Researcher: Which surface of the target, a DUF4325 domain-containing protein from Oceanospirillaceae, does this nanobody cover?

The target sequence is: MKTYKMQEIFGIVCGDGTKALTFLKDCVLPSLQEKNSTVFDFEGVRVLSSSFSNALFGNLIINEGKSALTQIRFVNTSSLVQSEIKSGITLGLSKHSMKWHSEAITA

The starting nanobody is: EVQLVESGGGLVQAGESLRLSCAASGSIKSMLYIGWYRQPPGKQREGVAAIFIDDDIVYAESVKGRFAISKANAKNTVYLQMNSLRPEDTAVYYCKVNSTDDEYWGQGTQVTVSS

A model of the two together, with the target as the first chain:
Amino acid sequence: MKTYKMQEIFGIVCGDGTKALTFLKDCVLPSLQEKNSTVFDFEGVRVLSSSFSNALFGNLIINEGKSALTQIRFVNTSSLVQSEIKSGITLGLSKHSMKWHSEAITA
Amino acid sequence: EVQLVESGGGLVQAGESLRLSCAASGSIKSMLYIGWYRQPPGKQREGVAAIFIDDDIVYAESVKGRFAISKANAKNTVYLQMNSLRPEDTAVYYCKVNSTDDEYWGQGTQVTVSS
């Protein structure tokens, strides 16, 4: 299990989509490919921008598919952060379904 | 806090059917998916079926064509219809919700399929 403390990595405002994409490629995707469960801990994060959420969570879904959600947990999220996470995941789901293939559920 | 309660498990003979229910108490806001997992005796928990936030449904290969997941609108309830049961389907079945604010598991319901 790998826990990312998002405030420690990105600060109170998670707003930089380029940094989010680098984090996805360098840290998150390798951990998921090793079958590690992943926790995104948003303690102390007040703002999550749409560009950050689309870059991180949208691209996570585009690259790994919706089955990756079985390996991911979001904790300590405010209602504003929850809304942005949902928006990014939903965007990724819509783009992944256009890039079509079958997936099986894993634990 | 969300609580999930499974029901409908039991002992059946191979080839028979069971219908599992999972009722959620509390509000499931920002749900990303809801589904069923199972833990066979002496084995690790494995995914069975899920409904995702986009209403897409995914099944494990071993249950495709035999199991059907569905949800009751406005009742926060998900069902697993299990047809043509086999002894290898014997497991504790768990309901799971994943959301934008943590995940939740039920306590499980035993399904036993005798040959």

Modeller: It covers a hydrophobic patch, the target's Leu69, Phe74, Ile85 and Ile89, where helices meet an exposed strand. Target Lys66, Arg73 and Lys86 put positive charges around it. Numbering is sequential along each chain, not an antibody scheme. Every structure here, and every gain, loss or tie, is computed rather than measured.

Researcher: What does the binder's Ser30Asn/Asn98Lys do? Ser30 grazes target Gln82, and Asn98 in CDR3 hydrogen-bonds to the backbone of target Leu69 and Ile72.

Modeller: Computed binding goes down sharply, and no reliable pose emerges. Lysine may fail to reproduce those backbone bonds, but either replacement could be responsible.

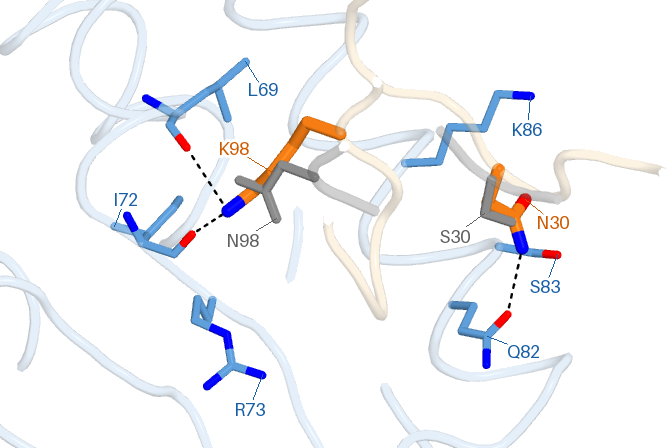
Asn98Lys and Ser30Asn near target Leu69, Ile72 and Gln82, with old side chains gray, new ones orange and target residues blue. Each close-up shows one of several predicted models, with close polar atoms joined by dashes; only those that persist from model to model count as bonds in the text.

Researcher: And Leu32Arg/Asp56Glu/Asp101Gly? Leu32 in CDR1 rests on target Leu69, Phe74 and Ile89. Asp56 forms a salt bridge with target Lys66, while Asp101 hydrogen-bonds to target Thr77 and touches Gln82.

Modeller: That is a large predicted loss, with the binder's placement uncertain. Burying arginine's charge in the hydrophobic patch is one plausible cause.

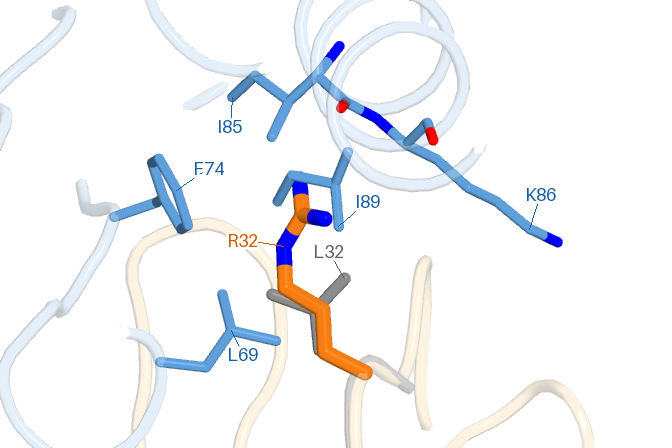
Leu32Arg, overlaid on the earlier pose, with target Leu69, Phe74 and Ile89.

Researcher: What about Leu32Ile/Ile53Leu? Leu32 sits on that patch, and Ile53 in CDR2 lies against target Lys86.

Modeller: The pair is predicted to be harmless, though no improvement. Ile32 keeps all three partners, and Leu53 moves to target Leu93. Both swaps preserve size and hydrophobicity, which probably explains the tolerance.

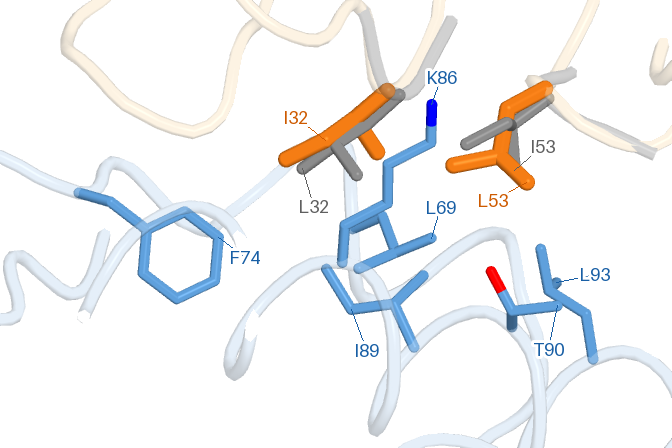
Leu32Ile and Ile53Leu among target Leu69, Phe74, Lys86, Ile89 and Leu93.

Researcher: How does Ser30Ala/Tyr33Phe/Phe52His fare? Ser30 is peripheral, Tyr33 contacts target Leu69 and Thr70, and Phe52 covers target Lys66 and Leu69.

Modeller: It ranks far lower and has no dependable pose. Histidine, smaller and more polar, might cover Leu69 poorly, though its effect isn't isolated.

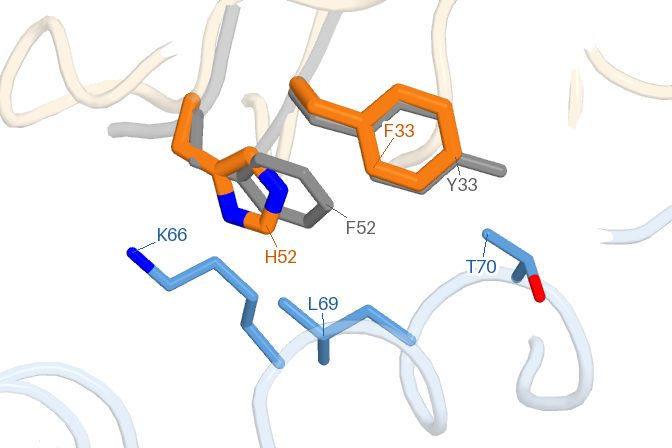
Phe52His and Tyr33Phe, overlaid on the earlier pose, with target Lys66, Leu69 and Thr70.

Researcher: And Phe52Gly/Val58Ala/Ser99Gly? Phe52 supplies that ring, Val58 has no lasting target contact, and Ser99 just brushes target Phe74.

Modeller: This variant is expected to be a much weaker binder, and its position is unresolved. Removing the ring probably leaves a gap, and two glycines may loosen the loops.

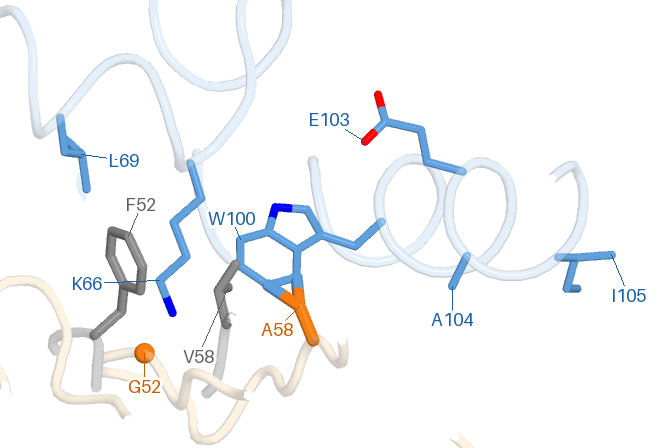
Phe52Gly and Val58Ala with target Lys66, Leu69 and Trp100.

Researcher: What happens with Tyr33Phe alone, where the tyrosine meets target Leu69 and Thr70?

Modeller: It ranks about level, so the starting design stays. Phe33 keeps both contacts, although the binder's Asn98 loses its bond to Leu69. The hydroxyl appears dispensable.

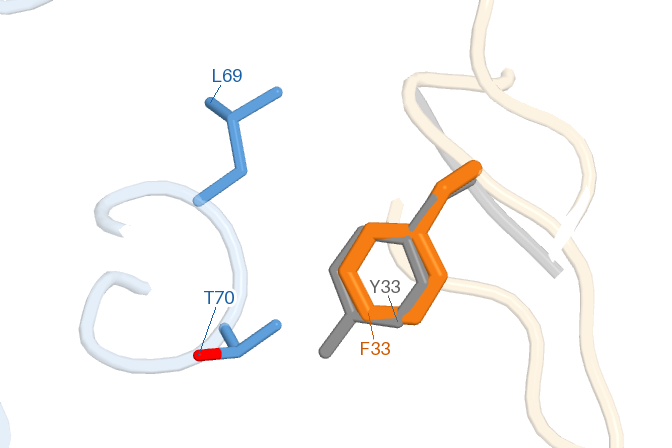
Tyr33Phe beside target Leu69 and Thr70.

Researcher: What of Asp101Thr/Asp102Gly? Asp101 contacts target Thr77 and Gln82. Asp102 makes a salt bridge with target Arg73, a backbone-to-backbone hydrogen bond with Phe74 and a contact with Val75.

Modeller: Computed binding goes down. Thr101 keeps only Gln82, and Gly102 only the backbone bond. The binder's Glu103 picks up Arg73 and its Lys29 gains a backbone bond to target Lys86, apparently without making up for the lost contacts.

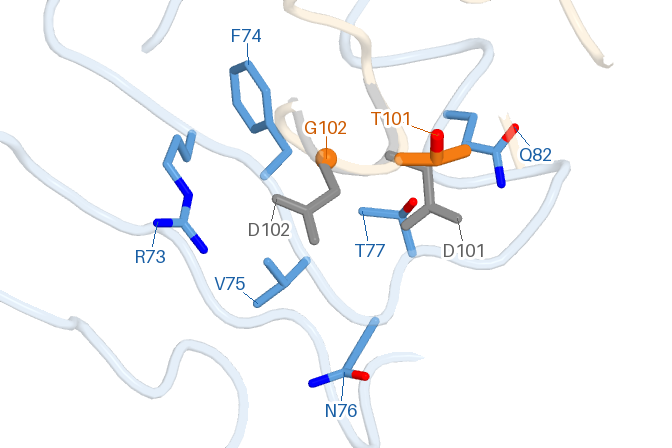
Asp101Thr and Asp102Gly along target Arg73, Phe74, Val75, Thr77 and Gln82.

Researcher: And Glu103Pro, where the glutamate lies against target Arg73?

Modeller: That single replacement is predicted to be very harmful, leaving no trustworthy pose. Proline removes a negative charge near Arg73 and restricts the backbone, which may distort the CDR3 stretch that follows the target's strand.

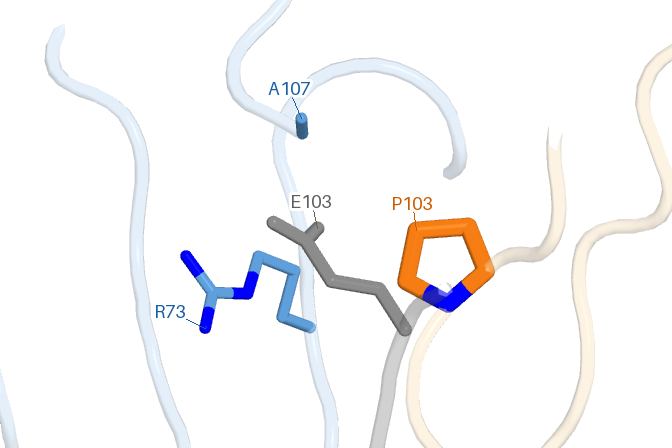
Glu103Pro with target Arg73 and Ala107.

Researcher: How about Phe52Glu/Asn98Phe/Asp101Gln? The old residues contact, respectively, target Lys66 and Leu69, the backbone of Leu69 and Ile72, and Thr77 and Gln82.

Modeller: It ranks far lower, without a settled pose. Phenylalanine's side chain cannot donate hydrogen bonds, and glutamate is a poor cover for leucine, so several causes are plausible.

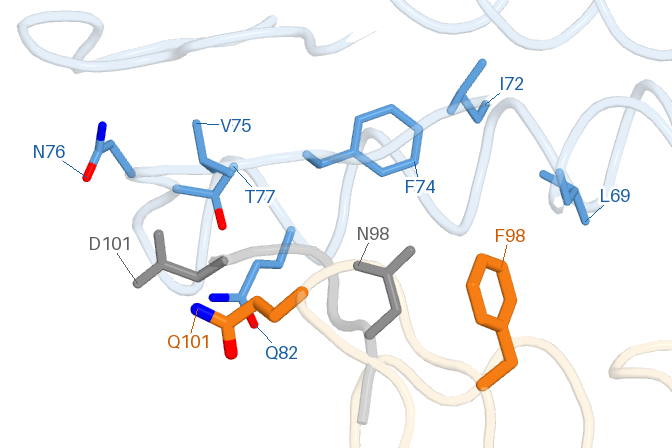
Asp101Gln and Asn98Phe near target Leu69, Ile72, Thr77 and Gln82.

Researcher: And Ser30Phe/Ser99Asn? These serines only skim target Gln82 and Phe74, respectively.

Modeller: The predicted loss is large, and the complex is poorly defined. Such light contacts don't explain it, though bigger side chains might crowd the interface or reshape the loops.

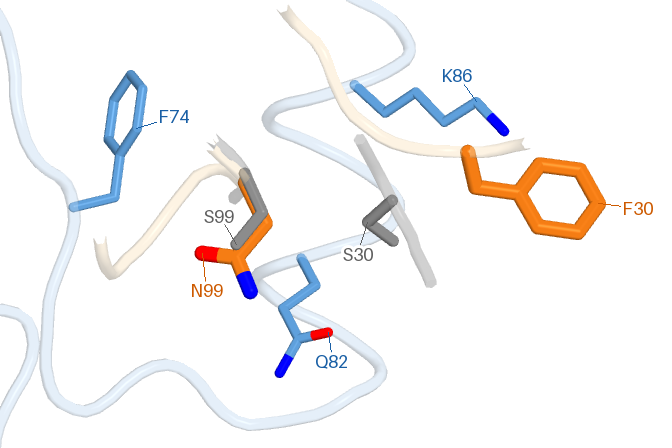
Ser30Phe and Ser99Asn, overlaid on the earlier pose, with target Phe74, Gln82 and Lys86.

Researcher: What does Leu32Met/Tyr59Trp/Asp102Phe do? Leu32 occupies the hydrophobic patch, Tyr59 has no persistent target contact, and Asp102 pairs with target Arg73.

Modeller: Computed binding drops steeply, with no credible placement. Trading the salt bridge for a bulky ring is a reasonable suspect, but the other replacements may contribute.

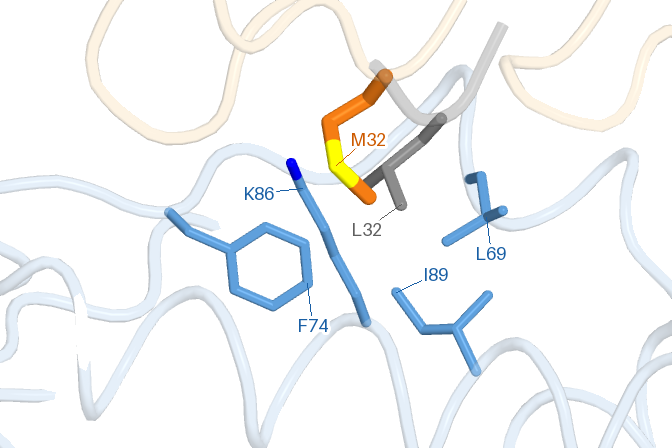
Leu32Met with target Leu69, Phe74, Lys86 and Ile89.

Researcher: And Tyr33Val/Phe52Gln/Val58Leu? Between them, the two rings cover target Lys66, Leu69 and Thr70, while Val58 makes no regular contact.

Modeller: A weaker binder is expected. Val33 keeps Leu69 but loses Thr70. Gln52 touches Lys66 and bonds to its backbone but leaves Leu69, and Leu58 finds no partner. The binder's Asp54 also packs against Lys66. These additions seem a poor exchange for aromatic packing.

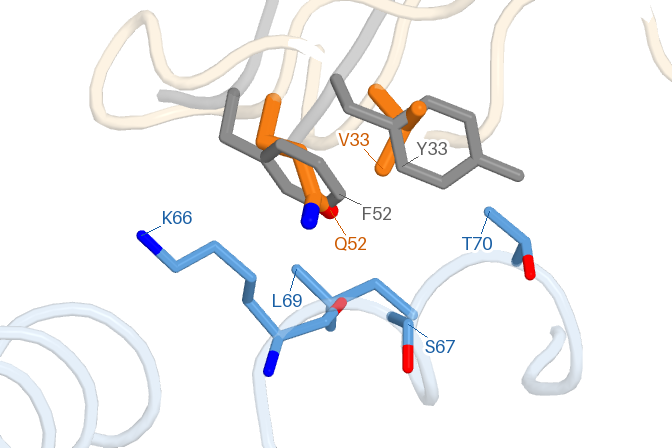
Phe52Gln and Tyr33Val near target Lys66, Leu69 and Thr70.

Researcher: What about Phe52Glu/Lys96Leu/Asp102Val? Phe52 lies over target Lys66 and Leu69, Lys96 grazes target Thr70, and Asp102 binds along the target's strand.

Modeller: The combination is predicted to be very harmful, and no clear pose results. Losing the ring and the Arg73 salt bridge could weaken two separate parts of the interface.

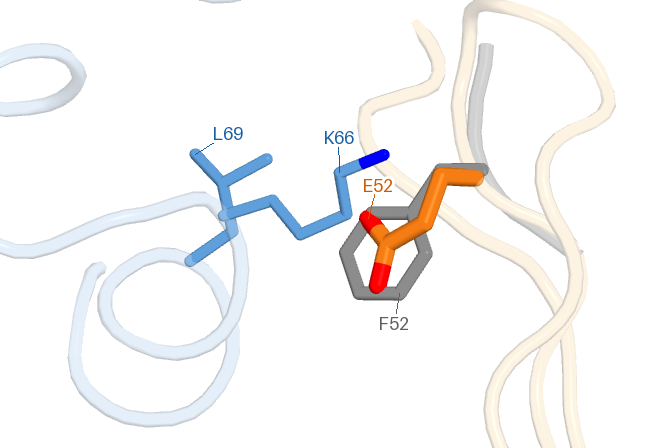
Phe52Glu, overlaid on the earlier pose, with target Lys66 and Leu69.

Researcher: And Val58Asp alone, at a CDR2 position without a stable target contact?

Modeller: It ranks higher and becomes the best design so far. Asp58 has no stable contact either, so contacts don't explain the gain. Longer-range attraction to target Lys66 is one possibility.

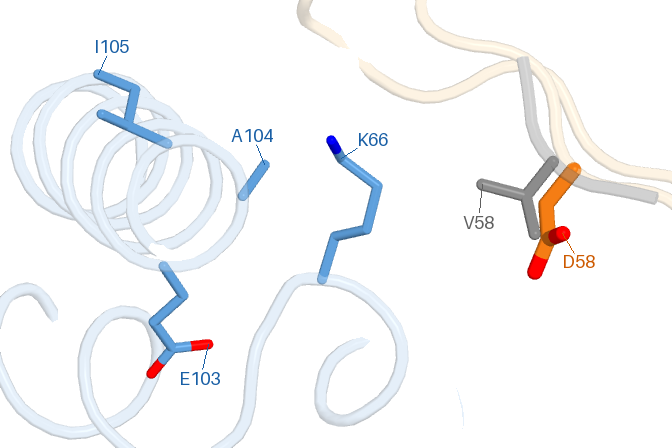
Val58Asp with target Lys66, Glu103, Ala104 and Ile105.

Researcher: With Asp58 kept, what does Leu32Tyr/Asp54Phe/Asp102Gln do? Leu32 meets the patch, Asp54 pairs with target Lys66 and touches Leu93, and Asp102 pairs with target Arg73.

Modeller: Computed binding falls far below the best design so far, and the pose is undetermined. Two salt-bridging charges go, and tyrosine may be too large at 32, but their shares are unknown.

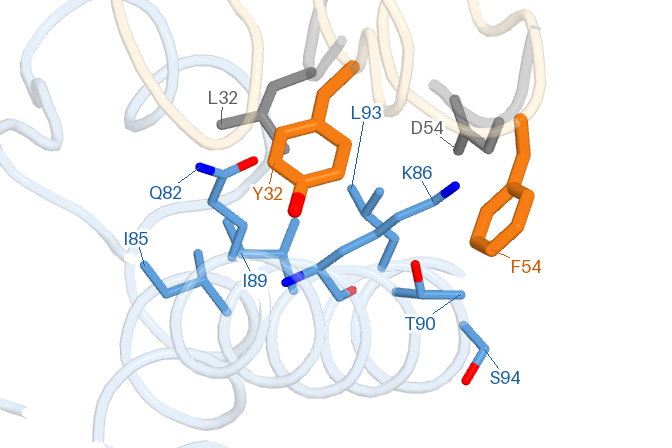
Leu32Tyr and Asp54Phe, overlaid on the earlier pose, with target Lys86, Ile89 and Leu93.

Researcher: And Asp102Tyr by itself? The aspartate engages target Arg73, Phe74 and Val75.

Modeller: It brings a large predicted loss, with no convincing pose. Every variant altering this position ranks lower, and this one isolates it. A small, acidic side chain probably suits the spot beside Arg73.

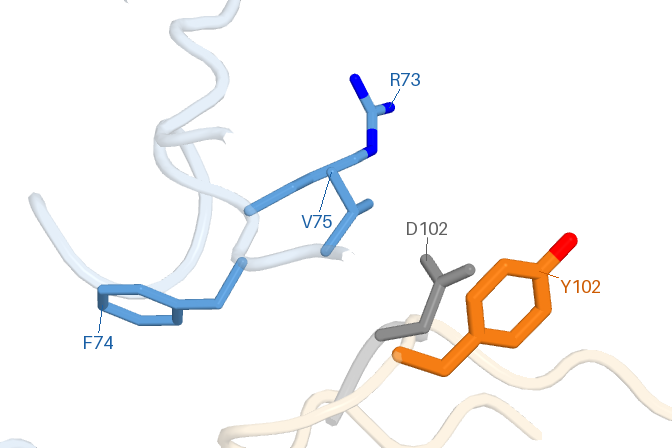
Asp102Tyr beside target Arg73, Phe74 and Val75.

Researcher: How does Phe52Tyr/Asp54Asn fare? Phe52 contacts target Lys66 and Leu69, while Asp54 has its Lys66 salt bridge and Leu93 contact.

Modeller: The pair is predicted to be helpful and is carried forward with Asp58. Tyr52 keeps both contacts, and Asn54 keeps only Leu93. The binder's Asp58 takes over the Lys66 salt bridge as its Asp56 also lets go. Keeping the ring while thinning a cluster of acids may help, though neither replacement is isolated.

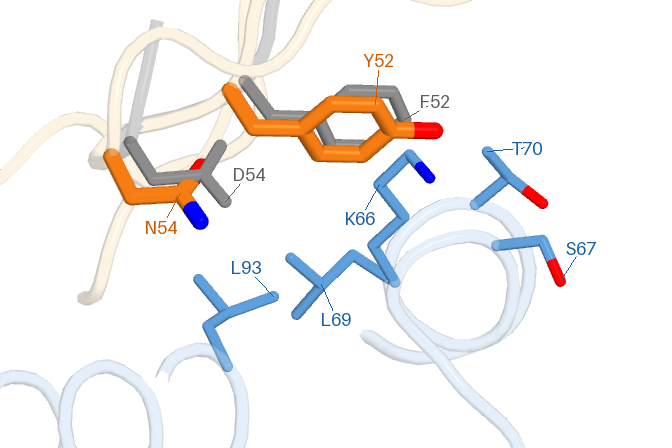
Phe52Tyr and Asp54Asn with target Lys66, Leu69 and Leu93.

Researcher: On that design, what about Asp101Thr? Asp101 bonds to target Thr77 and touches Gln82.

Modeller: Computed binding is essentially unchanged, so Asp101 stays. Thr101 retains only Gln82, the binder's Leu32 loses target Leu69, and its Asp102 loses target Val75. The Thr77 bond seems expendable, which hints that Asp102Gly drove the loss in the earlier pairing.

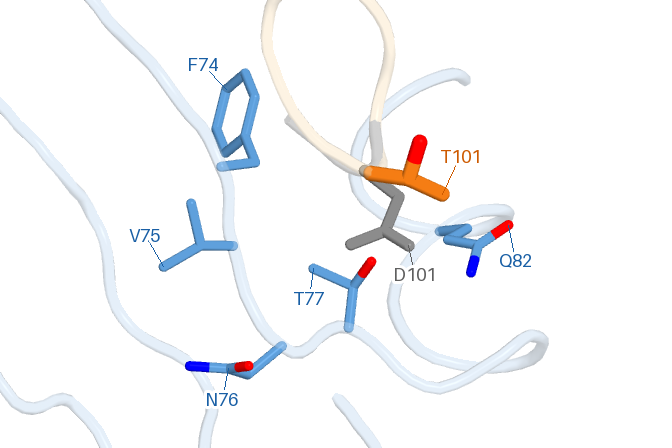
Asp101Thr near target Val75, Thr77 and Gln82.

Researcher: And Tyr33Phe/Asn98Arg/Thr100Val? Tyr33 contacts target Leu69 and Thr70, and Asn98 bonds to the backbone of target Leu69 and Ile72. Thr100 makes a backbone bond to target Thr77 and touches Gln82, Ile85 and Lys86.

Modeller: This is expected to be a stronger binder, and all three replacements stay. The pose shifts. Phe33 keeps only Leu69, and Arg98 makes both backbone bonds despite the like charge of target Arg73 nearby. Val100 loses the Thr77 bond but adds target Phe74. Elsewhere in the binder, Ile53 gains target Thr90, Asp101 packs against Thr77, Asp56 reclaims the Lys66 salt bridge from Asp58, and Leu32 leaves Leu69 and Phe74. Valine plausibly suits the hydrophobic patch better than threonine, but the credit cannot be divided.

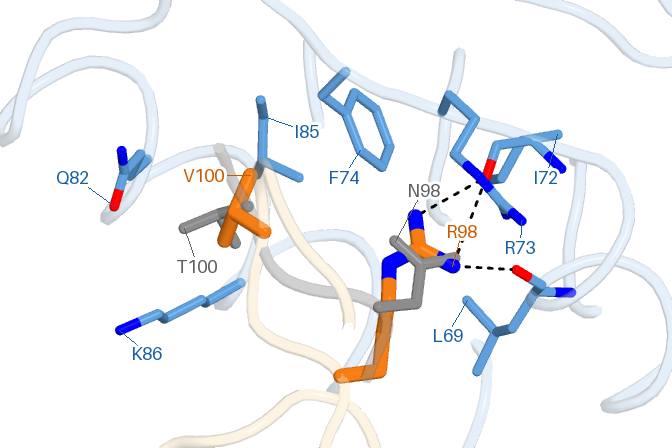
Thr100Val and Asn98Arg with target Leu69, Ile72, Arg73, Phe74 and Ile85.

Researcher: Which design is best overall?

Modeller: That one, carrying Tyr33Phe/Phe52Tyr/Asp54Asn/Val58Asp/Asn98Arg/Thr100Val. It ranks far higher than the start, with a confidently predicted interface.

Its sequence is: EVQLVESGGGLVQAGESLRLSCAASGSIKSMLFIGWYRQPPGKQREGVAAIYINDDIDYAESVKGRFAISKANAKNTVYLQMNSLRPEDTAVYYCKVRSVDDEYWGQGTQVTVSS

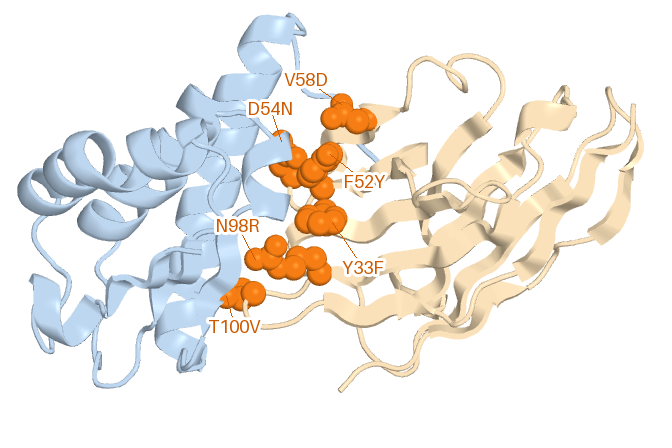
The whole final complex, target pale blue and binder pale orange, with side chains that differ from the start as orange spheres.

Researcher: So what does this target want from a binder?

Modeller: The predictions favor hydrophobic cover for the patch: aromatic rings at binder positions 33 and 52 over target Leu69, leucine or isoleucine at 32 against Ile89, and valine at 100 against Phe74 and Ile85. At 98, asparagine or arginine can bond to the target's exposed backbone.

Around the patch they favor acids, at binder positions 56 and 58 near target Lys66, and at 102 and 103 near target Arg73. In the final pose Glu103 holds that salt bridge, so the case for Asp102 rests on earlier variants. Positions 54 and 101 can do without their charge.

The clearest things to avoid are tyrosine at 102 and proline at 103. Losing the ring at 52, or putting a charge or ring at 32, also looks unfavorable, though that evidence comes only from combined replacements.